# Mutating a minibinder against a Bacillales DUF5082 domain-containing protein

The target was a DUF5082 domain-containing protein from Bacillales.

Target sequence: MALLAALIAQLQLKKEQLRRLTVCAVNLGNLDGDFSQNRSLLEEPELTAKTWKGMLADKFLEYRDVMAVQYDDISSVQLALSRQMLSEKIAQIKLEIMALESSIAAERTRLAAIRAGKD

Starting binder sequence: MSPFKKVKKSLKFYIKVLEQLYDILKDEKEELLLKAIAEINRALAAELFDMFEENAKKLMERLEEK

This is the structural model for those sequences.
């Protein structure tokens, strides 16, 4: 009885963890799209004849280039790593849930055999 | 309207998602690597957010001086 209750509690905790991590995975996928869609904003404002008076400075262009490098690292390399590792964790939790469900079924069978006097 | 509003919004959301990821896993002693990745990426996203804010302020100051 105590073991069965502990297994069921563990199962419910893992199922809630899976639900929350799955929401994170969806949100990271949406962020991937957002970063891709917004990449061109790093090139605004365009430094043209309209803007080069008083605003054209090698320093601003250099800083923008640094921001773009970091943006690309975050939006491509680091986000992809986070999504891959989260996907692997989700797969691991799904396997743990299956193992808990199997253990619960075995414990219910054991308890049923005890009640019937077979042990 | 602050320049780069959409980019900063996405970075804030990324930071929030990474904080949630860490919170979900904080009590799992065995998930050190994923927790570390989440924290490192949160810090990188926060740094980039600050860079966009600083660049936006400099552009606004230049436009106002003209």
């Amino acid at each position: 009885m105590a073991l069965l209750a502990a297994l069921i509690a563990q199962l419910q905790l893992k199922k809630e963890q899976l639900r929350r991590l799955t929401v994170c995975a969806v949100n990271l996928g949406n962020l991937d799209g957002d970063f891709s869609q917004n990449r061109s904003l790093l090139e605004e404002p365009e430094l043209t004849a309209k803007t080069w008076k008083g605003m054209l400075a090698d320093k601003f262009l250099e800083y923008r280039d640094v921001m773009a490098v970091q943006y690309d690292d975050i939006s491509s390399v680091q986000l992809a790593l986070s999504r891959q590792m989260l996907s692997e964790k989700i797969a691991q939790i799904k396997l743990e849930i299956m193992a808990l469900e199997s253990s619960i079924a075995a414990e219910r069978t054991r308890l049923a055999a005890i009640r019937a006097g077979k042990d | 309207m602050s320049p780069f509003k959409k980019v900063k919004k996405s970075l804030k959301f990324y930071i929030k998602v990474l904080e949630q990821l860490y919170d979900i896993l904080k009590d799992e002693k065995e998930e050190l690597l994923l927790k570390a990745i989440a924290e490192i990426n949160r810090a990188l996203a926060a740094e980039l957010f600050d860079m966009f804010e600083e660049n936006a302020k400099k552009l606004m100051e230049r436009l106002e001086e003209k």

All structures and binding changes described here were computed predictions, not measurements.

## p.Glu31Gln + p.Ala45Gly

In the starting design, the first reference, binder Glu31 formed a salt bridge with target Lys89, and binder Ala45 grazed target Ile74. With these mutations, the binder's predicted hold loosened, and the reference stayed. Neither new residue kept a steady contact, and the pose shifted. Glutamine lacks the bridge's charge and glycine destabilizes helices, so either could have been responsible.

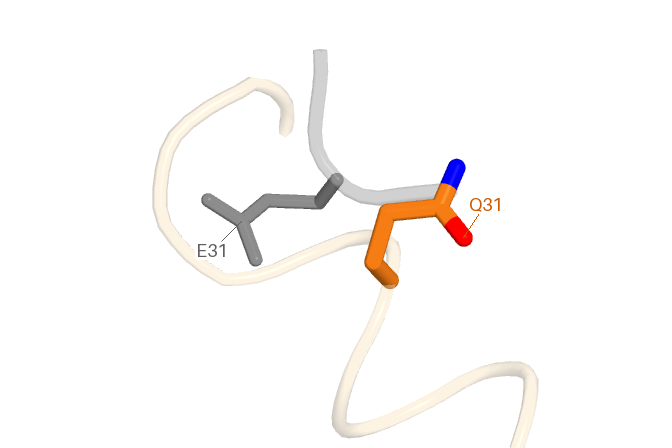
Binder p.Glu31Gln (old side chain gray, new orange), with the old binder overlaid on the new pose and no target residue (blue elsewhere) near enough to draw. The close-ups each come from a single predicted structure, whose polar contacts are dashed; some don't hold up in repeat predictions, and the text doesn't count them.

## p.Leu34Gln + p.Ile37Leu

Binder Leu34 lay against target Met85 and Lys89, and binder Ile37 against target Leu81 and Met85. Once both were replaced, the binder was predicted to bind worse. Neither replacement engaged the target steadily, suggesting that this greasy patch was sensitive to polarity, branching or both.

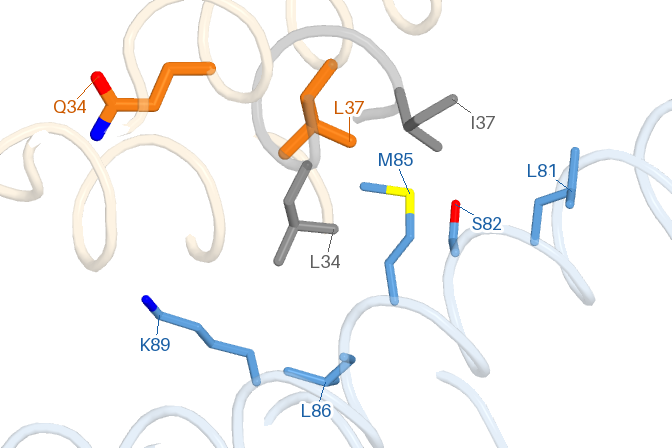
Binder p.Leu34Gln + p.Ile37Leu near target Leu81, Met85 and Lys89.

## p.Phe4Tyr + p.Leu18Glu

Binder Phe4, in a loop, rested on target Leu41, while binder Leu18 brushed target Ser82. Modelled binding deteriorated. Tyr4 only skimmed target Glu44 and Pro45, and Glu18 hydrogen-bonded to target Ser82. That bond may not have repaid the lost packing and the cost of stripping water from a carboxylate.

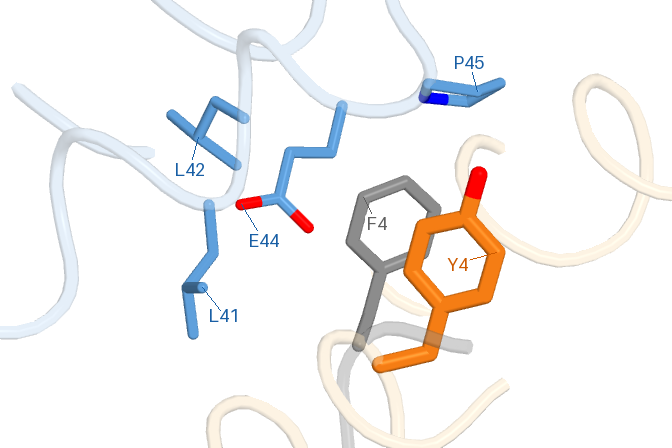
Binder p.Phe4Tyr near target Leu41, Glu44 and Pro45.

## p.Glu31Phe + p.Leu48Ile

Binder Glu31 paired with target Lys89, and binder Leu48 nestled among target Met67, Gln70, Tyr71 and Ile74. The mutant was expected to bind less avidly than the reference. Phe31 met target Met85, Leu86 and Lys89 without a salt bridge, while Ile48 retained only target Met67. Isoleucine branches nearer the backbone than leucine and probably fitted this site less well.

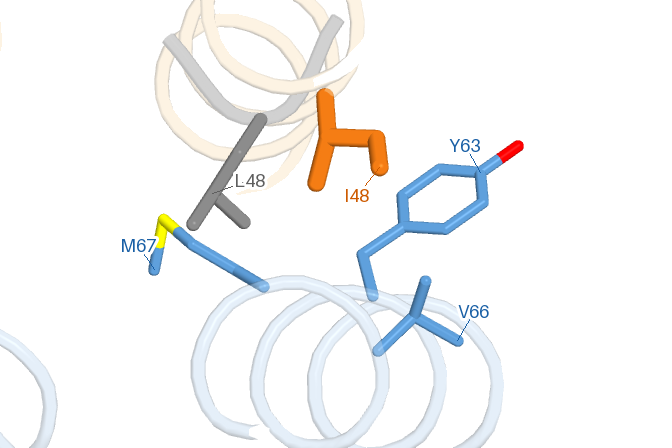
Binder p.Leu48Ile near target Tyr63, Val66 and Met67, with the old binder overlaid on the new pose.

## p.Leu25Lys + p.Glu31Tyr

Binder Leu25 touched target Leu21, and binder Glu31 offset the charge of target Lys89. The prediction for this pair was a large loss. No reliable pose emerged, so contacts offered no explanation. Adding a positive charge and removing a negative one near target lysines was plausibly unfavorable.

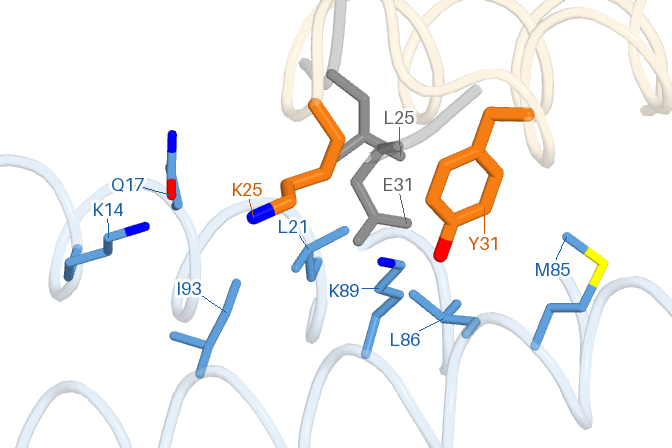
Binder p.Leu25Lys + p.Glu31Tyr near target Lys14, Leu21 and Lys89.

## p.Val7Pro + p.Leu63Phe

Binder Val7, in the first helix, contacted target Leu41 and Tyr71; binder Leu63 had no steady partner. These mutations severely impaired predicted binding. Pro7 kept only target Leu41, while Phe63 reached target Pro45. Proline cannot donate a backbone hydrogen bond and may have distorted the helix.

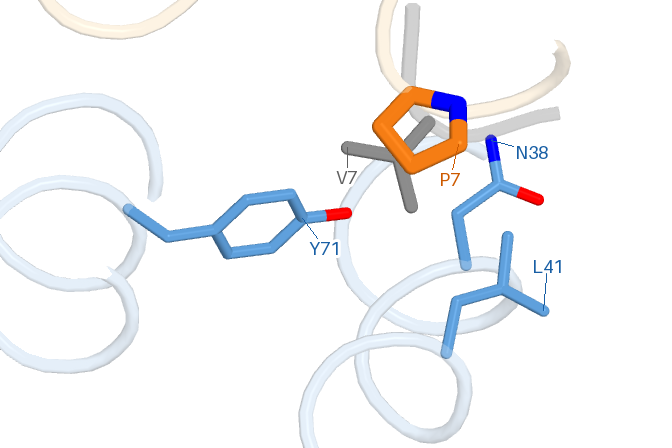
Binder p.Val7Pro near target Asn38, Leu41 and Tyr71.

## p.Leu25Tyr + p.Glu28Ser

Binder Leu25 leaned on target Leu21. Binder Glu28, in the loop between the helices, salt-bridged target Lys14 and Lys89 and hydrogen-bonded to target Gln17. With both changed, the modelled grip loosened sharply. Tyr25 touched target Leu21 and Lys89, but Ser28 had no lasting contact. Serine was probably too short, as well as uncharged, to sustain that network.

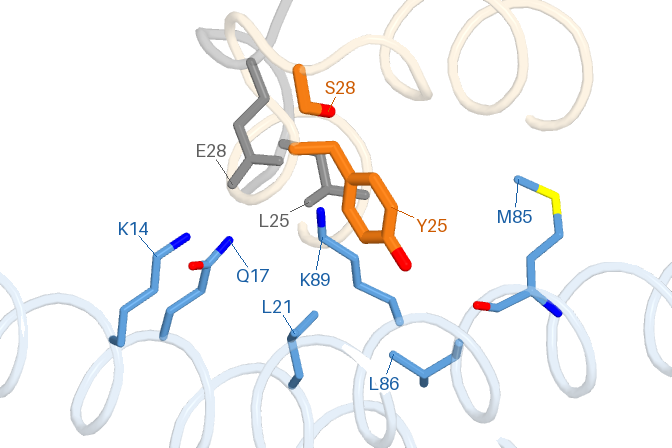
Binder p.Leu25Tyr + p.Glu28Ser near target Lys14, Gln17, Leu21 and Lys89.

## p.Leu44Val + p.Leu59Phe

Binder Leu44 covered target Ile74 and Gln78, and binder Leu59 met target Pro45. Carrying both mutations, the binder was predicted to bind worse. Phe59 added target Leu47 and Phe60, but Val44 lost target Gln78, and binder Leu48 lost target Gln70. Shortening a central side chain may have outweighed the extra aromatic packing.

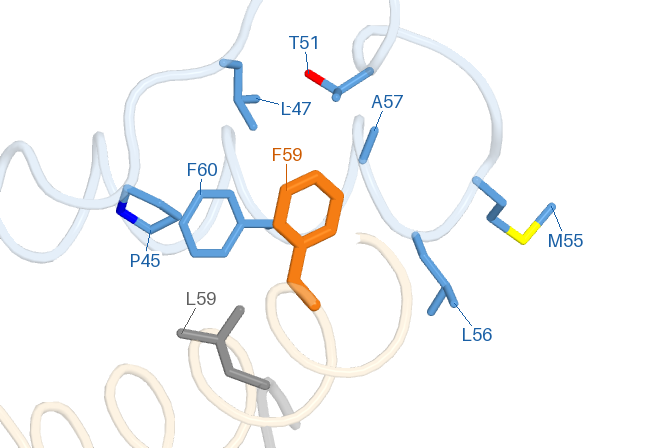
Binder p.Leu59Phe near target Pro45, Leu47 and Phe60.

## p.Glu31Phe + p.Asn41Tyr

Binder Glu31 bridged to target Lys89, and binder Asn41 sat against target Gln78. Computed binding declined. Phe31 lay on target Met85 and Leu86, while Tyr41 touched target Ile74 and hydrogen-bonded to target Asp73. These contacts apparently did not compensate for losing the Glu31 bridge and the one from binder Glu28 to target Lys14.

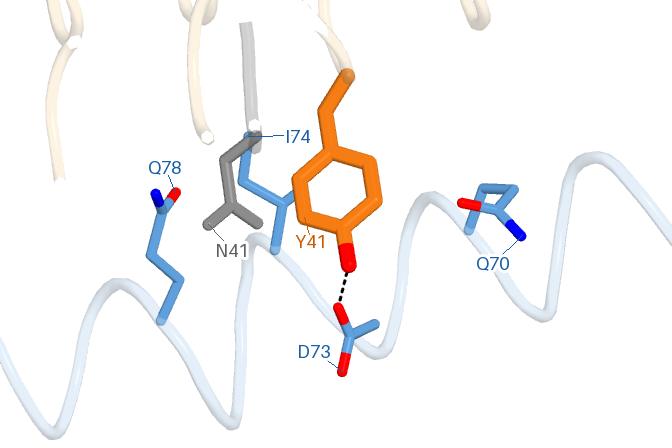
Binder p.Asn41Tyr near target Asp73, Ile74 and Gln78, with the old binder overlaid on the new pose.

## p.Tyr14Met + p.Asn55Phe

Binder Tyr14 filled a hydrophobic site lined by target Leu28, Leu31, Phe35, Ile74 and Leu79; binder Asn55 touched target Tyr63 and Met67. Predicted affinity fell below that of the reference. Met14 lost target Leu28, and Phe55 exchanged target Met67 for Lys59 and Phe60. A slender methionine probably filled the site less completely than a ring.

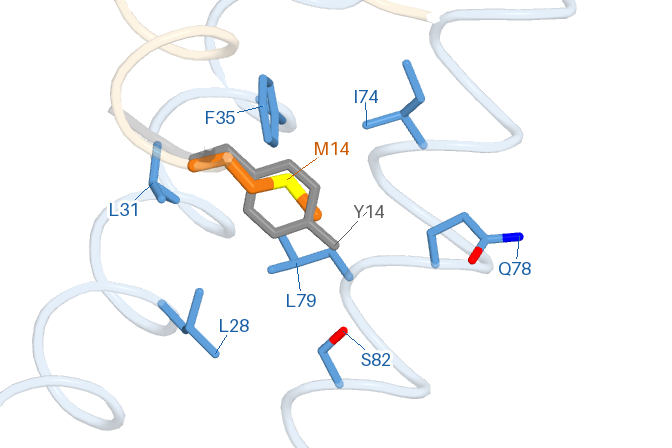
Binder p.Tyr14Met near target Leu28, Leu31, Phe35, Ile74 and Leu79.

## p.Tyr14Leu + p.Glu31Tyr

Binder Tyr14 spanned that hydrophobic site, and binder Glu31 engaged target Lys89. The modelled result was a loss. Leu14 reached only target Leu31 and Phe35, and Tyr31 found no steady partner. An underfilled site and a missing salt bridge were both likely contributors.

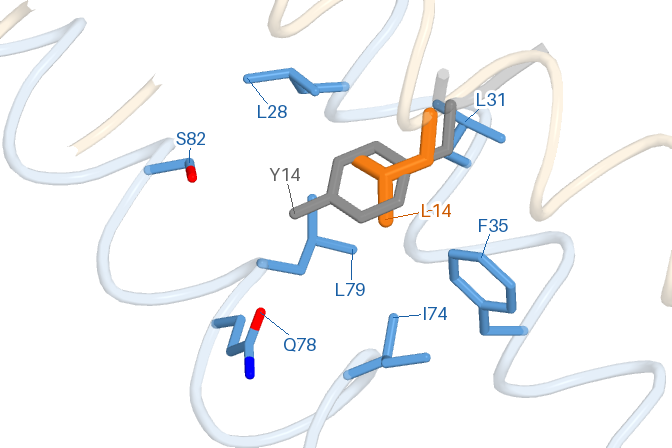
Binder p.Tyr14Leu near target Leu31, Phe35, Ile74 and Leu79.

## p.Glu28Lys + p.Asn55Asp

Binder Glu28 linked target Lys14, Gln17 and Lys89, while binder Asn55 adjoined target Tyr63 and Met67. The pair greatly weakened predicted binding. The mutant could not be placed with confidence, leaving only chemical inference: Lys28 would face like charges, and Asp55 would bring charge to a largely nonpolar surface.

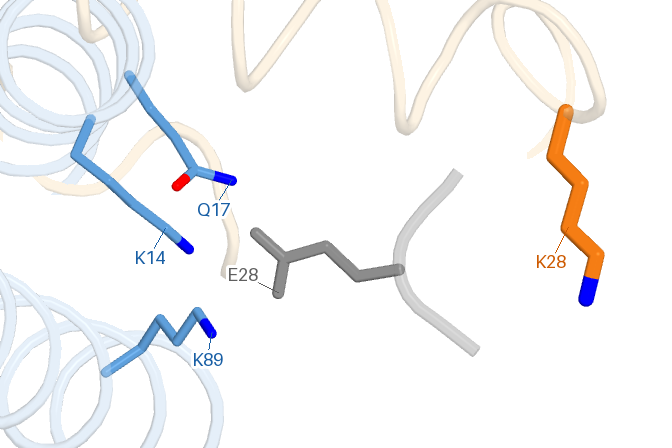
Binder p.Glu28Lys overlaid on the reference pose, near target Lys14, Gln17 and Lys89.

## p.Val17Ala + p.Leu63Arg

Binder Val17 fitted against target Cys24, Asn27 and Leu28, whereas binder Leu63 made no consistent contact. With these mutations, the predicted hold slackened greatly. Ala17 scarcely reached target Leu28, and Arg63 remained unengaged. Trimming valine probably left a gap, although an indirect effect at binder position 63 could not be excluded.

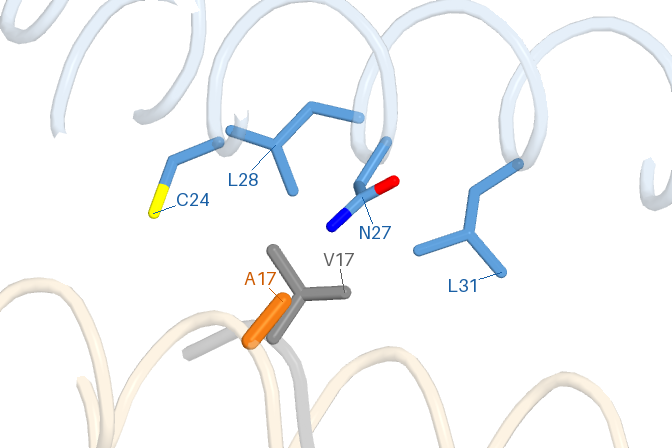
Binder p.Val17Ala near target Cys24, Asn27 and Leu28.

## p.Leu34Gly + p.Asn41Asp

Binder Leu34 contacted target Met85 and Lys89, and binder Asn41 contacted target Gln78. After both substitutions, the binder was expected to bind far worse. Gly34 had no steady contact, and Asp41 only brushed target Gln78. Farther along, binder Leu48 lost target Tyr71 and binder Met51 lost target Met67, suggesting that the second helix was less well seated.

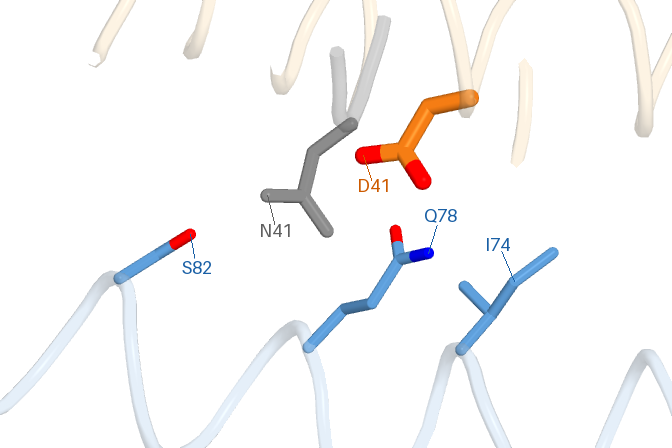
Binder p.Asn41Asp near target Ile74, Gln78 and Ser82.

## p.Tyr14Leu + p.Leu21Ile

Binder Tyr14 occupied its hydrophobic site, while binder Leu21 lightly touched target Leu21, Cys24 and Leu86. Modelled binding worsened. Ile21 packed more closely on those same residues, but Leu14 again kept only target Leu31 and Phe35. The repeated pattern suggested that leucine was too small here.

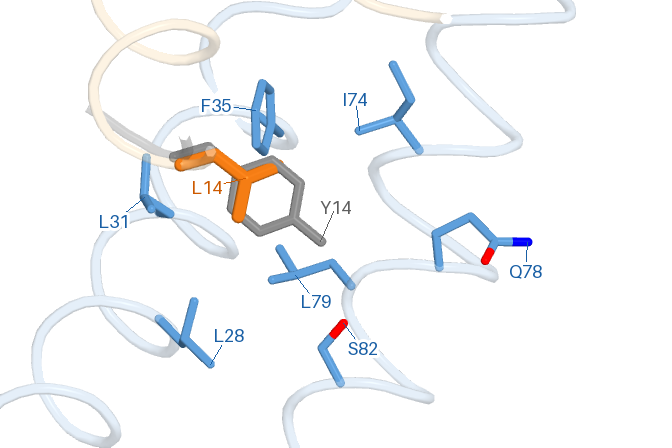
Binder p.Tyr14Leu near target Leu28, Leu31, Phe35 and Leu79.

## p.Glu47Gln + p.Leu59Trp

Binder Glu47 grazed target Gln70, and binder Leu59 rested on target Pro45. The mutant was expected to bind more avidly than the reference and replaced it, carrying both mutations forward. Gln47 hydrogen-bonded to target Gln70, and Trp59 covered target Pro45 and Phe60. The amide and the broad indole could each have helped. Phe59 had also extended packing here, but its pairing with p.Leu44Val prevented a clean comparison.

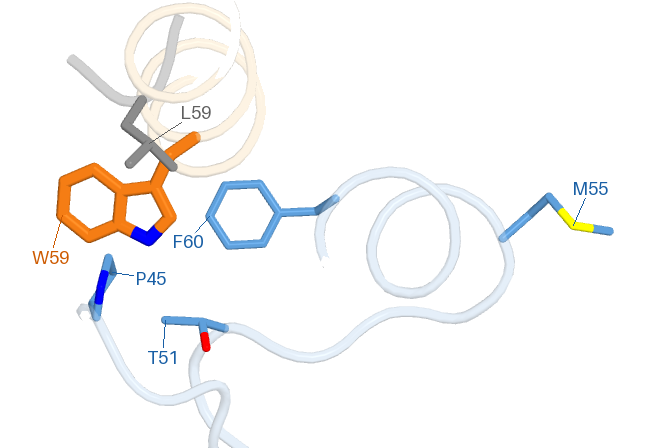
Binder p.Leu59Trp near target Pro45 and Phe60.

## p.Leu11Tyr + p.Tyr14Phe

In the new reference, binder Leu11 touched target Phe35 and Ile74, beside binder Tyr14 in its hydrophobic site. The prediction was a loss, so the reference stayed. Tyr11 added target Tyr71, and Phe14 kept the old packing and added target Gln78, so these contacts did not explain the result. Binder Phe4, Val7 and Ile37 lost contacts, perhaps through crowding by Tyr11; the missing hydroxyl at position 14 may also have mattered.

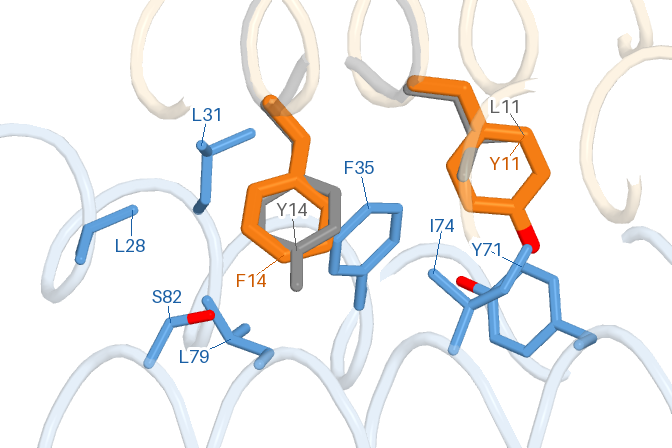
Binder p.Leu11Tyr + p.Tyr14Phe near target Phe35, Tyr71, Ile74 and Leu79.

## p.Phe4Tyr + p.Tyr14Arg

Binder Phe4 now lay against target Leu42 and Met67, and binder Tyr14 still sat between target Leu28, Phe35 and their neighbors. These mutations drastically impaired computed binding, and no dependable pose was found. Because p.Phe4Tyr had appeared earlier in a milder loss, forcing arginine's charge into a hydrophobic site was the likelier main cause.

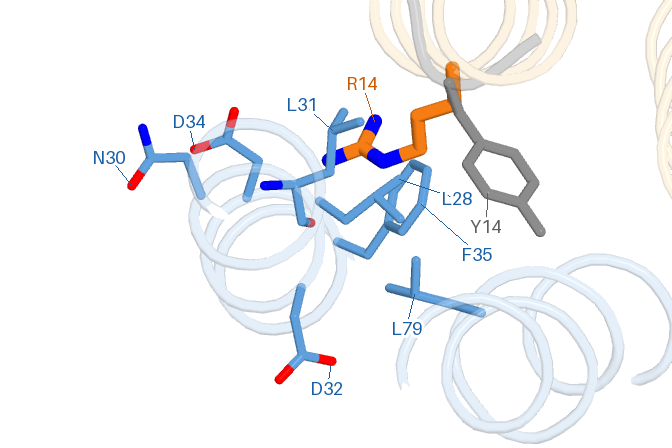
Binder p.Tyr14Arg overlaid on the reference pose, near target Leu28, Leu31 and Phe35.

## p.Arg62His + p.Lys66Gln

Binder Arg62 skimmed target Thr51 and Leu56, and terminal binder Lys66 skimmed target Lys50. With these mutations, the predicted hold tightened, and the mutant became the reference. His62 hydrogen-bonded to the backbone of target Thr51 and packed against target Trp52, while Gln66 made no steady contact. The compact ring probably suited this target loop, and shedding positive charge near target Lys50 may also have helped.

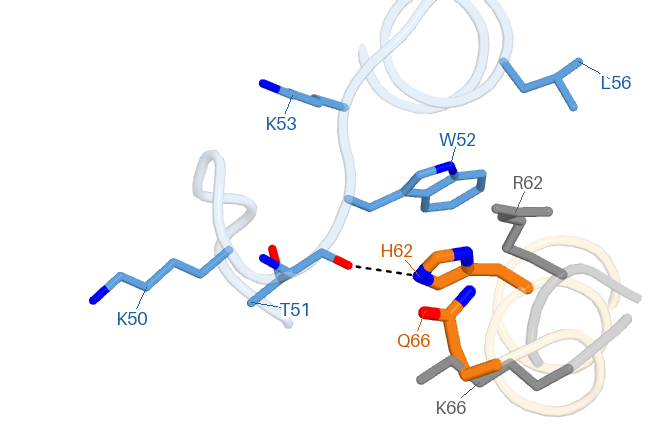
Binder p.Arg62His + p.Lys66Gln near target Lys50, Thr51 and Trp52.

## What the predictions favored

The best design carried p.Glu47Gln + p.Leu59Trp + p.Arg62His + p.Lys66Gln. Its modelled interface was confident, and it was predicted to bind far better than the starting design.

Final binder sequence: MSPFKKVKKSLKFYIKVLEQLYDILKDEKEELLLKAIAEINRALAAQLFDMFEENAKKWMEHLEEQ

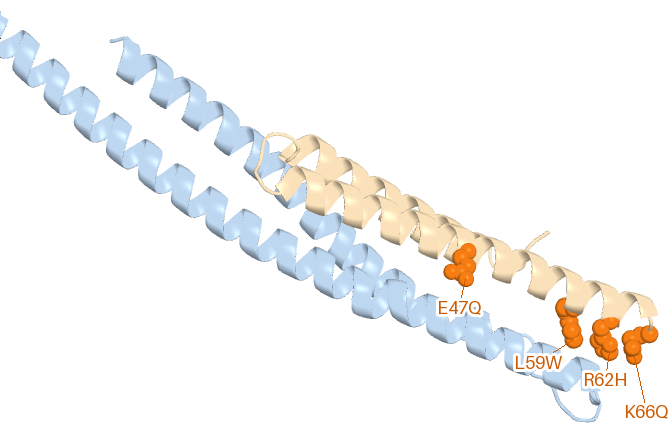
The final complex, with the target pale blue, the binder pale orange and side chains that differ from the start as orange spheres.

Mutations were always paired, so preferences at single positions remained inferences.

Along the binder's first helix, the predictions favored well-fitted hydrophobic side chains: Val7, Leu11, Val17 and especially Tyr14. In the final model, its ring filled the site around target Leu28 and Phe35, and it hydrogen-bonded to target Ser82. Along the second helix, they favored leucines at binder positions 34, 44 and 48, facing target Met85, Ile74 and Met67, respectively.

Target Lys14 and Lys89 called for acidic partners. Binder Glu28 bridged both, while a further bridge to target Lys89 came from binder Glu31 initially and Glu30 finally. Both predicted gains arose in the binder's C-terminal portion, with an amide at position 47 facing target Gln70 and rings at positions 59 and 62 against target Pro45, Trp52 and Phe60.

The predictions argued against proline or glycine within the helices, smaller or charged residues at hydrophobic sites, and removing or reversing the negative charge opposite the target's lysines. New contacts were seldom enough when established ones were lost.